Designing a minibinder against pyridoxine 5'-phosphate synthase

The target was pyridoxine 5'-phosphate synthase from Alphaproteobacteria, an enzyme of vitamin B6 biosynthesis. The sequence used may cover only one domain of the protein.

Target sequence: MRISLFVAPDPVQIEAARALNADIVELHTGTWCDLRAAGKDAEAESEFARLAAAAAQAADLGLEVHGGHGLDYVTARQMAGLPQVVELNIGHYIIGEAVFHGLESVIRRMRDVIAHGRTHLRTEQAA

The site lay mainly near the start of this chain, where a strand ran from I3 to V7 and a helix carried V12, Q13, E15, A16, A19 and L20. Around them were the loop residues M1, R2, N21 and D23, and the strand residues I24, H66, E87 and N89.

The binder was a 64-residue minibinder with a helix and a four-stranded sheet.

Starting binder: MSLAERVLERALSNGELRFISSDGVPYRVTSVEEYKENGVAKALFRFSSDDGREIELVATIKVQ

The predicted pose of the binder on its target:
């Protein structure tokens, strides 16, 4: 049995999760996803930087890092590029897409975009 | 044992339900509220600082 805490990507919330001796933090991606959907690119880039920093902080404290809320194909791909993030929770988007495209097709596509996002293992790129 | 009790027991095993943030601000747990959402047990923890800052964290159980 593992305890997961759903947190904003704020340094103080990561510290609070550590103080509660949680196993997992799930970083709330909703603000980032909303900013992208609204076309607020600079604000979205700033929020993604907060997500990246929170992932690194949590991993440094020994917490397992997940991400979720509001993810679609594009945002899931980008979150998967964070090396500390080991799981993405994508529920509402998958269900909505499955209505039009079938559940198996949507799950397969989502797995493919997440695999592409983990390109930090690219063999053709310089270290 | 409830979810809230499990989290509190684990936290208390290493000290009090409080911490000092990296910028030096002390926080302590001021409330715990247990509930279910879509059949899933959840516990809402609130931390508060002396200067009126508040944060909320939602705990759940992961099966894996």
């Amino acid at each position: 049995m593992r305890i997961s805490l759903f947190v904003a990507p704020d340094p103080v919330q990561i510290e609070a999760a550590r103080a509660l001796n949680a196993d997992i933090v799930e970083l709330h991606t909703g603000t980032w996803c909303d900013l992208r959907a609204a076309g607020k690119d600079a604000e979205a880039e700033s929020e993604f930087a907060r997500l990246a920093a929170a992932a690194a902080q949590a991993a440094d404290l020994g917490l397992e890092v997940h991400g979720g809320h509001g993810l679609d194909y594009v945002t899931a791909r980008q979150m998967a590029g964070l090396p500390q993030v080991v799981e993405l929770n994508i529920g509402h988007y998958i269900i909505g897409e499955a209505v039009f495209h079938g559940l198996e097709s949507v799950i397969r596509r989502m797995r493919d975009v997440i695999a592409h996002g983990r390109t930090h293992l690219r063999t053709e790129q310089a270290a | 044992m409830s979810l809230a009790e499990r989290v509190l027991e684990r936290a208390l095993s290493n000290g009090e339900l409080r911490f000092i943030s990296s910028d030096g601000v002390p926080y302590r747990v001021t409330s715990v509220e247990e509930y279910k959402e879509n059949g899933v047990a959840k516990a809402l923890f609130r931390f508060s600082s002396d200067d009126g800052r508040e944060i909320e964290l939602v705990a759940t159980i992961k099966v894996q």

At the outset, the binder's fourth strand and the loop after it paired with the target's backbone, V58 with F6, T60 with S4 and K62 with R2. The face of its sheet covered the target's helix, while its own helix lay against the target's M1, I3 and L20. All structures and binding outcomes described here are computer predictions, not measurements. Every edit was made in the binder, on the best design so far.

1. The first design changed S to E at position 22, T to S at position 60 and K to R at position 62, with a probable impairment of binding as the predicted result. The binder's S22, in a loop, had hydrogen-bonded to the target's E15 through both backbone and side chain. E22 kept only the backbone bond and brought a negative charge close to that glutamate. S60 preserved the strand pairing with S4, and R62 added a hydrogen bond to the target's H66 and a salt bridge with E87. Repulsion at E15 may have outweighed these gains, but the edits were not separated. None was kept.

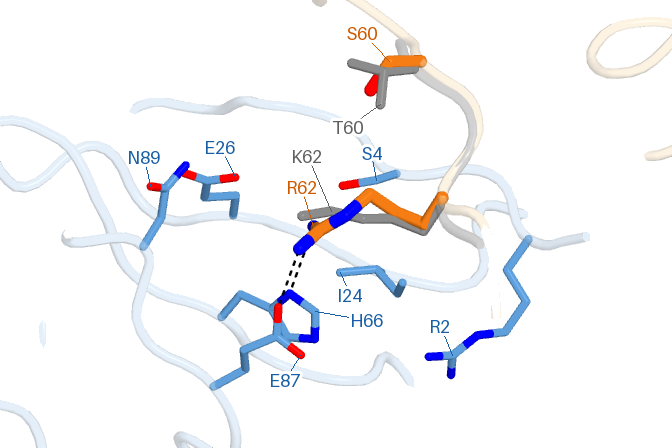
K to R at position 62 and T to S at position 60 (old side chains gray, new ones orange) are shown with the target's R2, S4, I24, H66 and E87 (blue). Only one of the repeated predictions is pictured each time, with dashes for its possible hydrogen bonds; the text goes by what most predictions agree on, which may be fewer bonds.

2. The mutant with S to K at position 22, A to V at position 59 and K to I at position 62 was expected to bind less avidly than the starting design. Although lysine complements glutamate in charge, K22 only grazed the target's E15, and the serine's hydrogen bonds were gone. V59, in the fourth strand, settled against the target's L5, while I62 held its backbone bond to R2 but lost touch with I24. The binder's V7 also left the target's L20, and its L57 exchanged A17 for Q13. Any of these shifts could have mattered, and the edits were dropped.

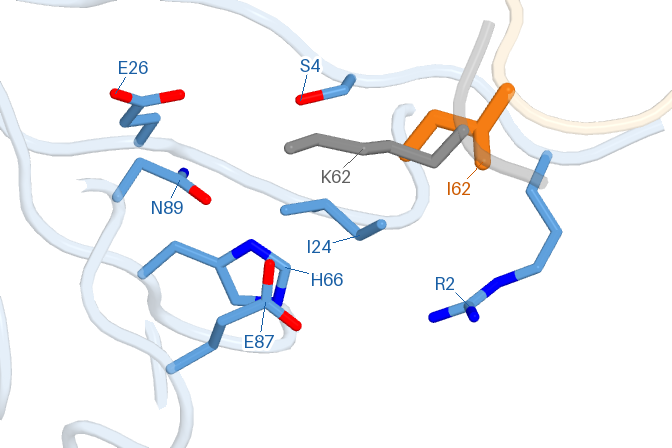
K to I at position 62 is shown with the target's R2, S4 and I24.

3. Following S to Q at position 22 and K to I at position 62, the complex showed essentially unchanged predicted binding. Q22 gave up the hydrogen bonds to the target's E15 and merely brushed E15 and Q57. I62 kept the backbone bond and lay against the target's R2, S4 and I24. This suggested that the previous setback owed more to K22 or V59 than to the isoleucine they accompanied. The starting design remained the best design so far.

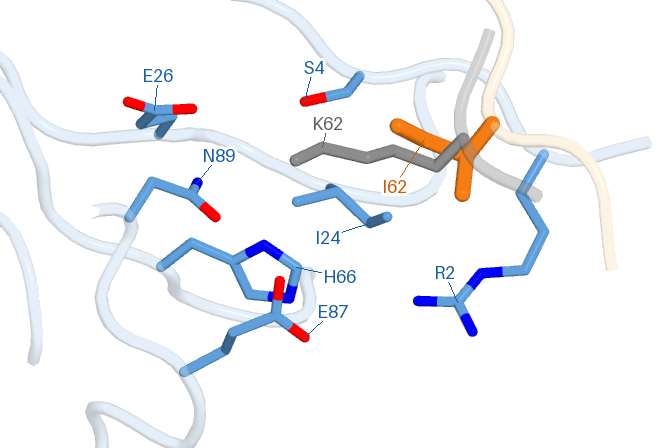
K to I at position 62 is seen among the target's R2, S4 and I24.

4. After Y to W at position 27 and I to V at position 61, the modelled interface was plausibly more stable. Neither position changed partners: W27, in the second strand, rested on the target's V12, and V61, in the fourth, on M1. Tryptophan offers a broader nonpolar face than tyrosine and might have covered V12 better, while valine retains the branched shape that suits a strand. The contacts did not show which edit helped. Both were carried forward.

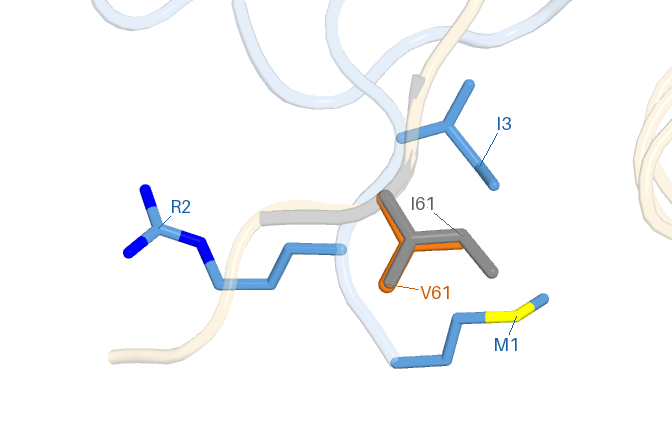
I to V at position 61 is shown beside the target's M1, R2 and I3.

5. Changing A to R at position 11, N to E at position 14 and I to E at position 55 gave a probable impairment in predicted binding. In the binder's helix, R11 still met the target's L20, while E14 lost the asparagine's faint contact with N21. In the fourth strand, I55 had lain against the target's V12 and Q13. E55 hydrogen-bonded to Q13 but left V12 and placed its charge near the acidic D10, and the binder's L57 lost contact with A17. Charged groups on this largely nonpolar surface were a plausible cause, and all the edits were discarded.

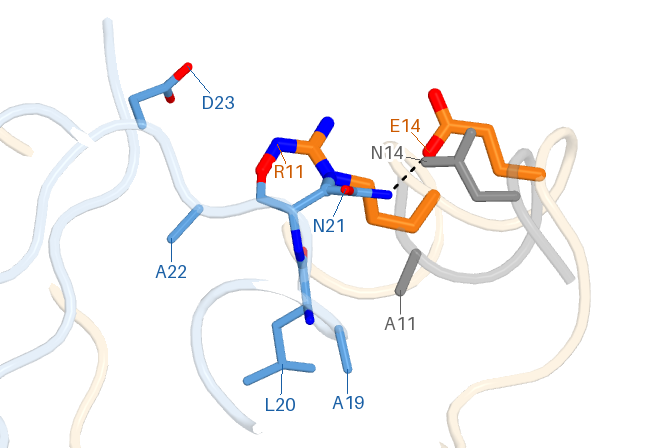
A to R at position 11 and N to E at position 14 are shown with the target's A19, L20, N21 and D23.

6. With R to I at position 6, E to G at position 16 and F to Y at position 47, the mutant was expected to bind more avidly than the best design so far. I6 took over the helix's contact with the target's M1, a natural partner for a nonpolar side chain. Y47, in the third strand, covered the target's A16 and L20 as phenylalanine had, and G16 came just within reach of A19. New hydrogen bonds appeared elsewhere, from the binder's N14 to the backbone of the target's R18 and A19, and from its K62 to N89. Glycine's flexibility may have let the loop near N14 settle, though no single edit could be credited. All three were kept.

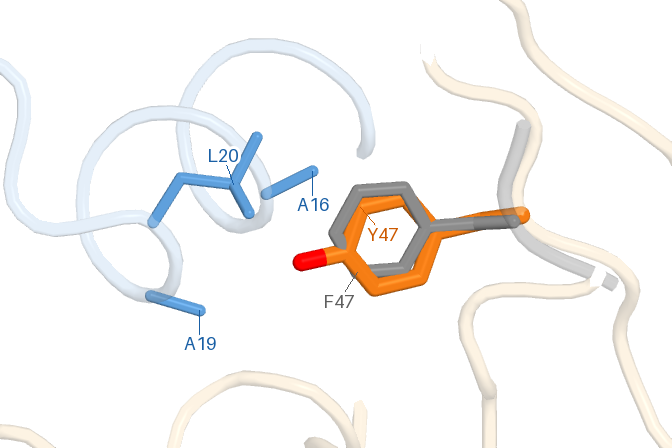
F to Y at position 47 is shown against the target's A16, A19 and L20.

7. Following L to I at position 3, I to P at position 6 and V to A at position 58, the complex showed impaired predicted binding. The binder's position 3 lost its light touch on the target's I3, and K62 lost its bond to N89. P6 still met M1, and A58 still paired with F6. These modest changes explained little. Proline can disrupt a helix and alanine favors a strand less than valine does, so the cost may have lain in the binder's own structure. The edits were not retained.

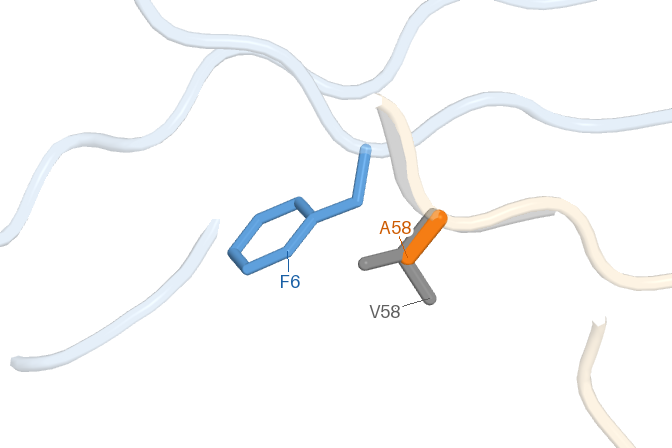
V to A at position 58 is shown next to the target's F6.

8. After S to E at position 13, V to L at position 61 and K to R at position 62, the modelled interface was plausibly as stable as before. E13, like the serine, only skimmed the target's N21. L61 sat more loosely near M1, with which the binder's I6 also lost contact. By this stage K62 had a salt bridge with the target's E87; R62 preserved it and hydrogen-bonded to H66 instead of N89. Either basic residue therefore seemed able to serve here. The best design so far stood.

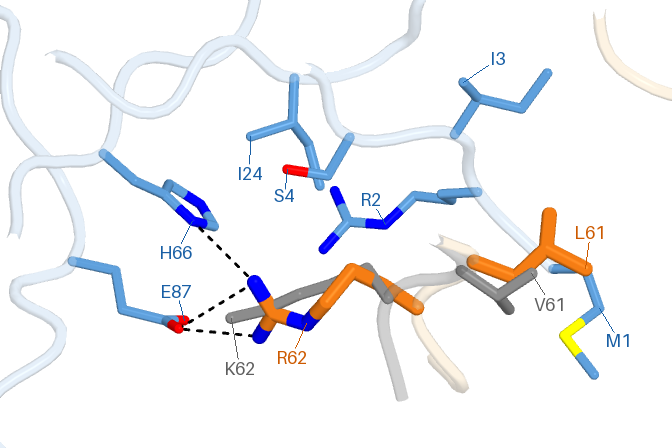
K to R at position 62 and V to L at position 61 are shown with the target's M1, R2, S4, I24, H66 and E87.

9. The single edit F to I at position 45 was a probable improvement in predicted binding. Both side chains reached from the third strand to the target's L20. The contacts did not account for the gain, since the binder's V7 and R10 lost touch with the target's I3, and its K62 lost the bond to N89. A smaller, branched side chain may simply have fitted better against L20, or suited the strand better. I45 was carried forward.

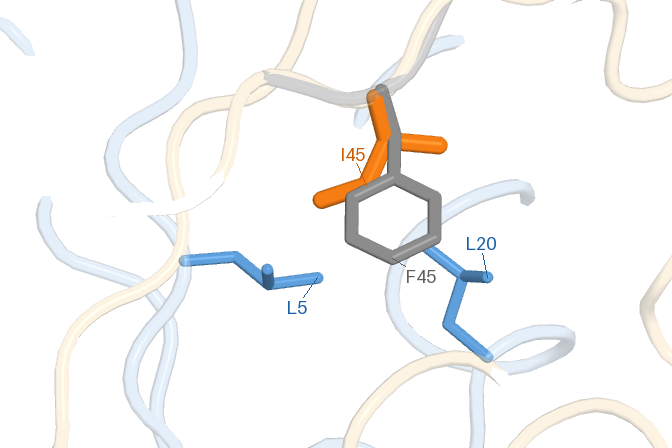
F to I at position 45 is shown with the target's L5 and L20.

10. The mutant with N to R at position 14, S to R at position 22 and K to F at position 62 was expected to bind much as the best design so far did. R14 gave up the hydrogen bonds to the target's backbone and brought a positive charge near R18. R22 kept the backbone bond to the target's E15 and lay along that residue, while F62 spread across R2, I24, H66 and E87. Gains in packing may have offset the losses at position 14. None of the edits was adopted.

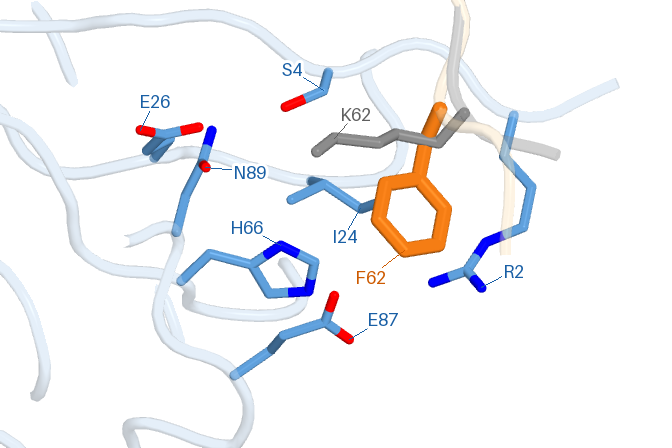
K to F at position 62 is shown among the target's R2, I24, H66 and E87.

11. Following I to E at position 55, this time alone, the complex showed impaired predicted binding. As in design 5, the glutamate hydrogen-bonded to the target's Q13 but abandoned V12 and sat near D10. The binder's F19 also lost V12, and its L57 lost A17. A hydrogen bond apparently could not repay the loss of nonpolar cover together with a nearby like charge. This edit alone might thus have explained design 5, and I55 stayed.

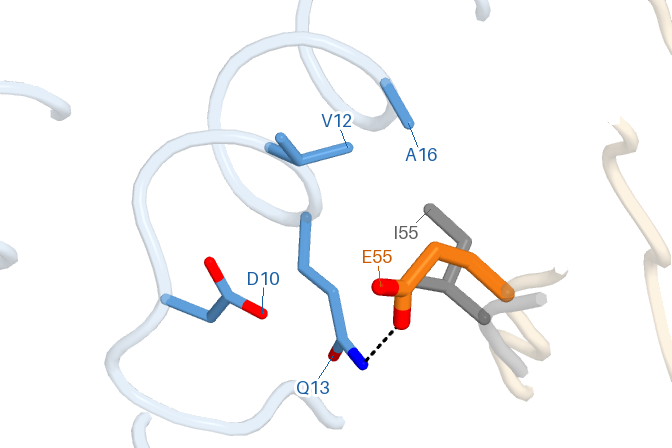
I to E at position 55 is shown with the target's D10, V12, Q13 and A16.

12. After R to N at position 10 and N to E at position 14, the modelled interface was plausibly less stable. The binder's R10 had formed a salt bridge with the target's D23 and hydrogen bonds to the backbone of M1 and N21. The shorter, neutral N10 made only glancing contacts. E14 still lay against N21 but lost the bonds to R18 and A19, as might be expected of a carboxylate, which cannot donate hydrogen bonds to backbone carbonyls. Either loss could have been responsible, and both edits were dropped.

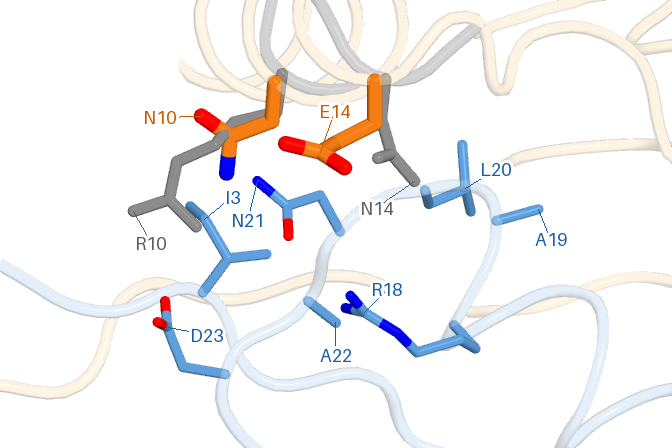
R to N at position 10 and N to E at position 14 are shown with the target's R18, A19, N21 and D23.

13. Changing L to Y at position 3, F to A at position 19 and V to K at position 58 gave a large impairment in predicted binding. No reliable bound arrangement emerged, so only the old contacts offered clues. The binder's F19, in the first strand, had spanned the target's V12, E15, A16 and A19, a surface that alanine is too small to cover. V58 had paired with the target's F6, whereas L3 had been peripheral. Removing the ring was a likely cause, though not an isolated one, and the design was set aside.

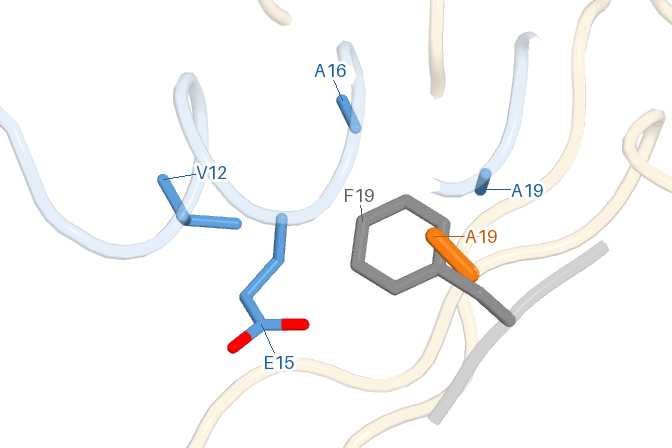
F to A at position 19 is shown with the target's V12, E15, A16 and A19.

14. The mutant with F to V at position 19, S to Y at position 21 and A to D at position 59 was expected to bind far less avidly than the best design so far. Again, the binder could not be placed with confidence. Valine has much less reach than the F19 ring, tyrosine may have crowded the target's V12 and E15, and aspartate would have put a charge near its nonpolar I3 and L5. The shared loss of F19 in this design and the previous one pointed to that residue without proving its role. Nothing was kept.

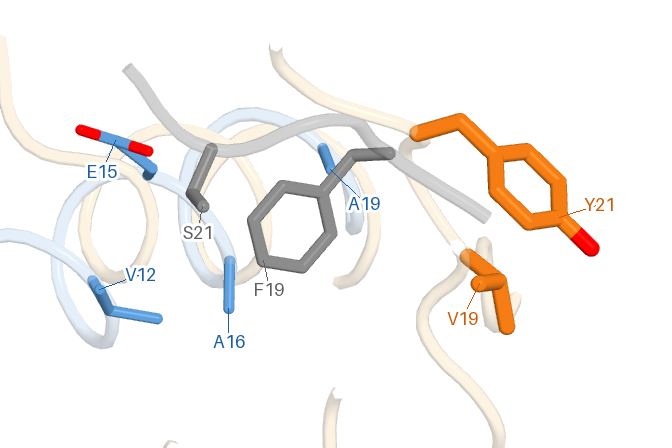
F to V at position 19 and S to Y at position 21 are laid onto the earlier design's pose, beside the target's V12, E15, A16 and A19.

15. Following I to M at position 55, the complex showed about the same predicted binding. M55 kept the contacts with the target's V12 and Q13 and also reached A16, while the binder's L57 lost L5 and A17. Set beside the glutamate result, this suggested that nonpolar character mattered more here than exact shape. I55 was retained.

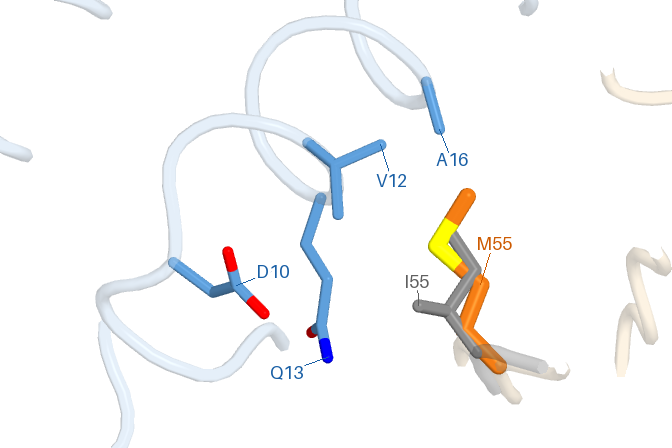
I to M at position 55 is shown with the target's D10, V12, Q13 and A16.

16. After V to L at position 61 alone, the modelled interface was plausibly as stable as before. Leucine rested on the target's M1 as valine had, and the binder's R10 regained contact with I3. The position appeared to tolerate a somewhat larger aliphatic side chain without benefiting from it, so V61 remained.

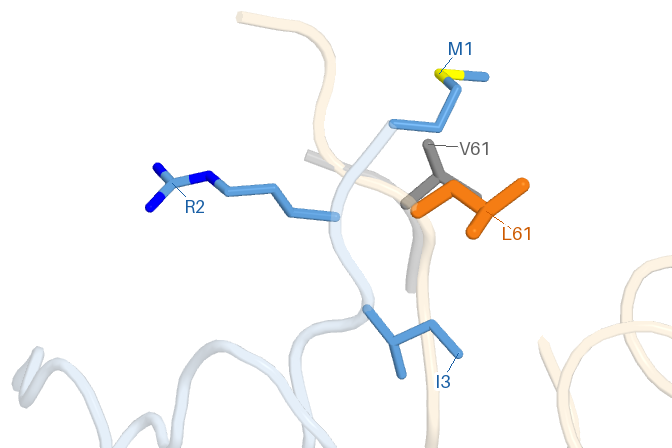
V to L at position 61 is shown beside the target's M1, R2 and I3.

17. Changing L to R at position 12, S to Q at position 22 and Q to N at position 64 gave a probable improvement in predicted binding. The binder's position 12 had no lasting contact with the target before or after. Q22 kept the backbone bond to the target's E15 and replaced the side-chain bond with packing. At the binder's end, N64 turned a faint contact with the target's R2 into a hydrogen bond. The binder's R10 gained contact with I3 and its K62 with R2, although I6, L57 and K62 each lost some packing. A firmer hold on R2 was a possible reason, but the edits were not separated. All were kept.

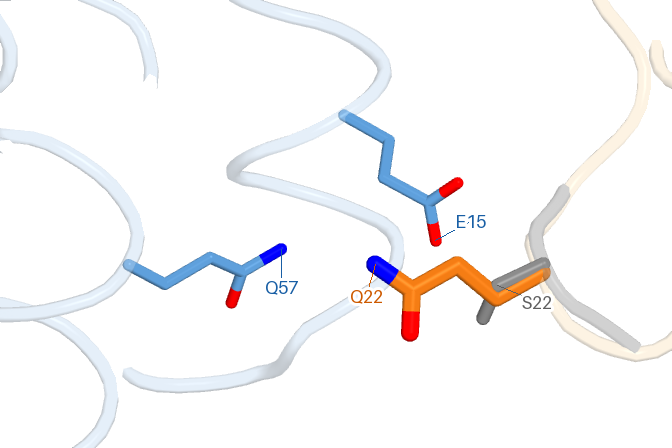
S to Q at position 22 is shown with the target's E15 and Q57.

Design 17 was the best overall, with a confidently modelled interface and far better predicted binding than the start. It carried I6, R12, G16, Q22, W27, I45, Y47, V61 and N64.

Final binder: MSLAEIVLERARSNGGLRFISQDGVPWRVTSVEEYKENGVAKALIRYSSDDGREIELVATVKVN

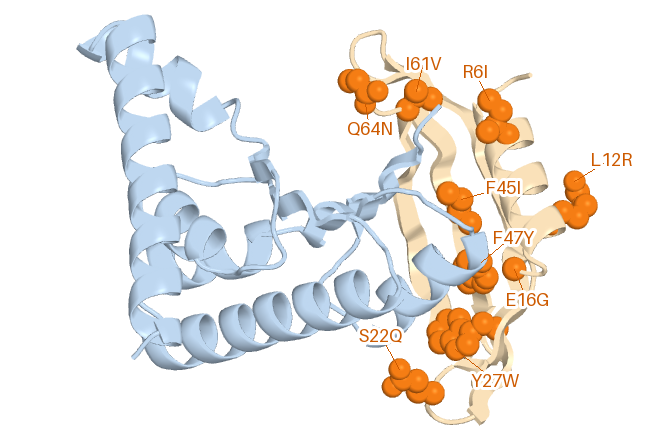
The whole final complex is shown with the target in pale blue, the binder in pale orange and the side chains that differ from the start as orange spheres.

For this target, the predictions favored backbone pairing from binder positions 58, 60 and 62 to the target's F6, S4 and R2, beside a largely nonpolar face covering the target's helix. That face had phenylalanine at 19, aromatic rings at 27 and 47, leucine at 57 and a nonpolar residue at 55, with isoleucine preferred to phenylalanine at 45. Aliphatic side chains at 6 and 61 met the target's M1. Around the rim, the favored design had arginine at 10 for the target's D23, and asparagine at 14 and 64 for hydrogen bonds to the end of the target's helix and to R2. Positions 22 and 62 appeared more tolerant of substitution.

The predictions argued most directly against glutamate at 55, near the target's D10. With less certainty, because the edits came in groups, they also disfavored a smaller residue at 19, an acid at 22 facing E15, proline in the binder's helix, and removing the hydrogen-bond donors at 10 and 14 together.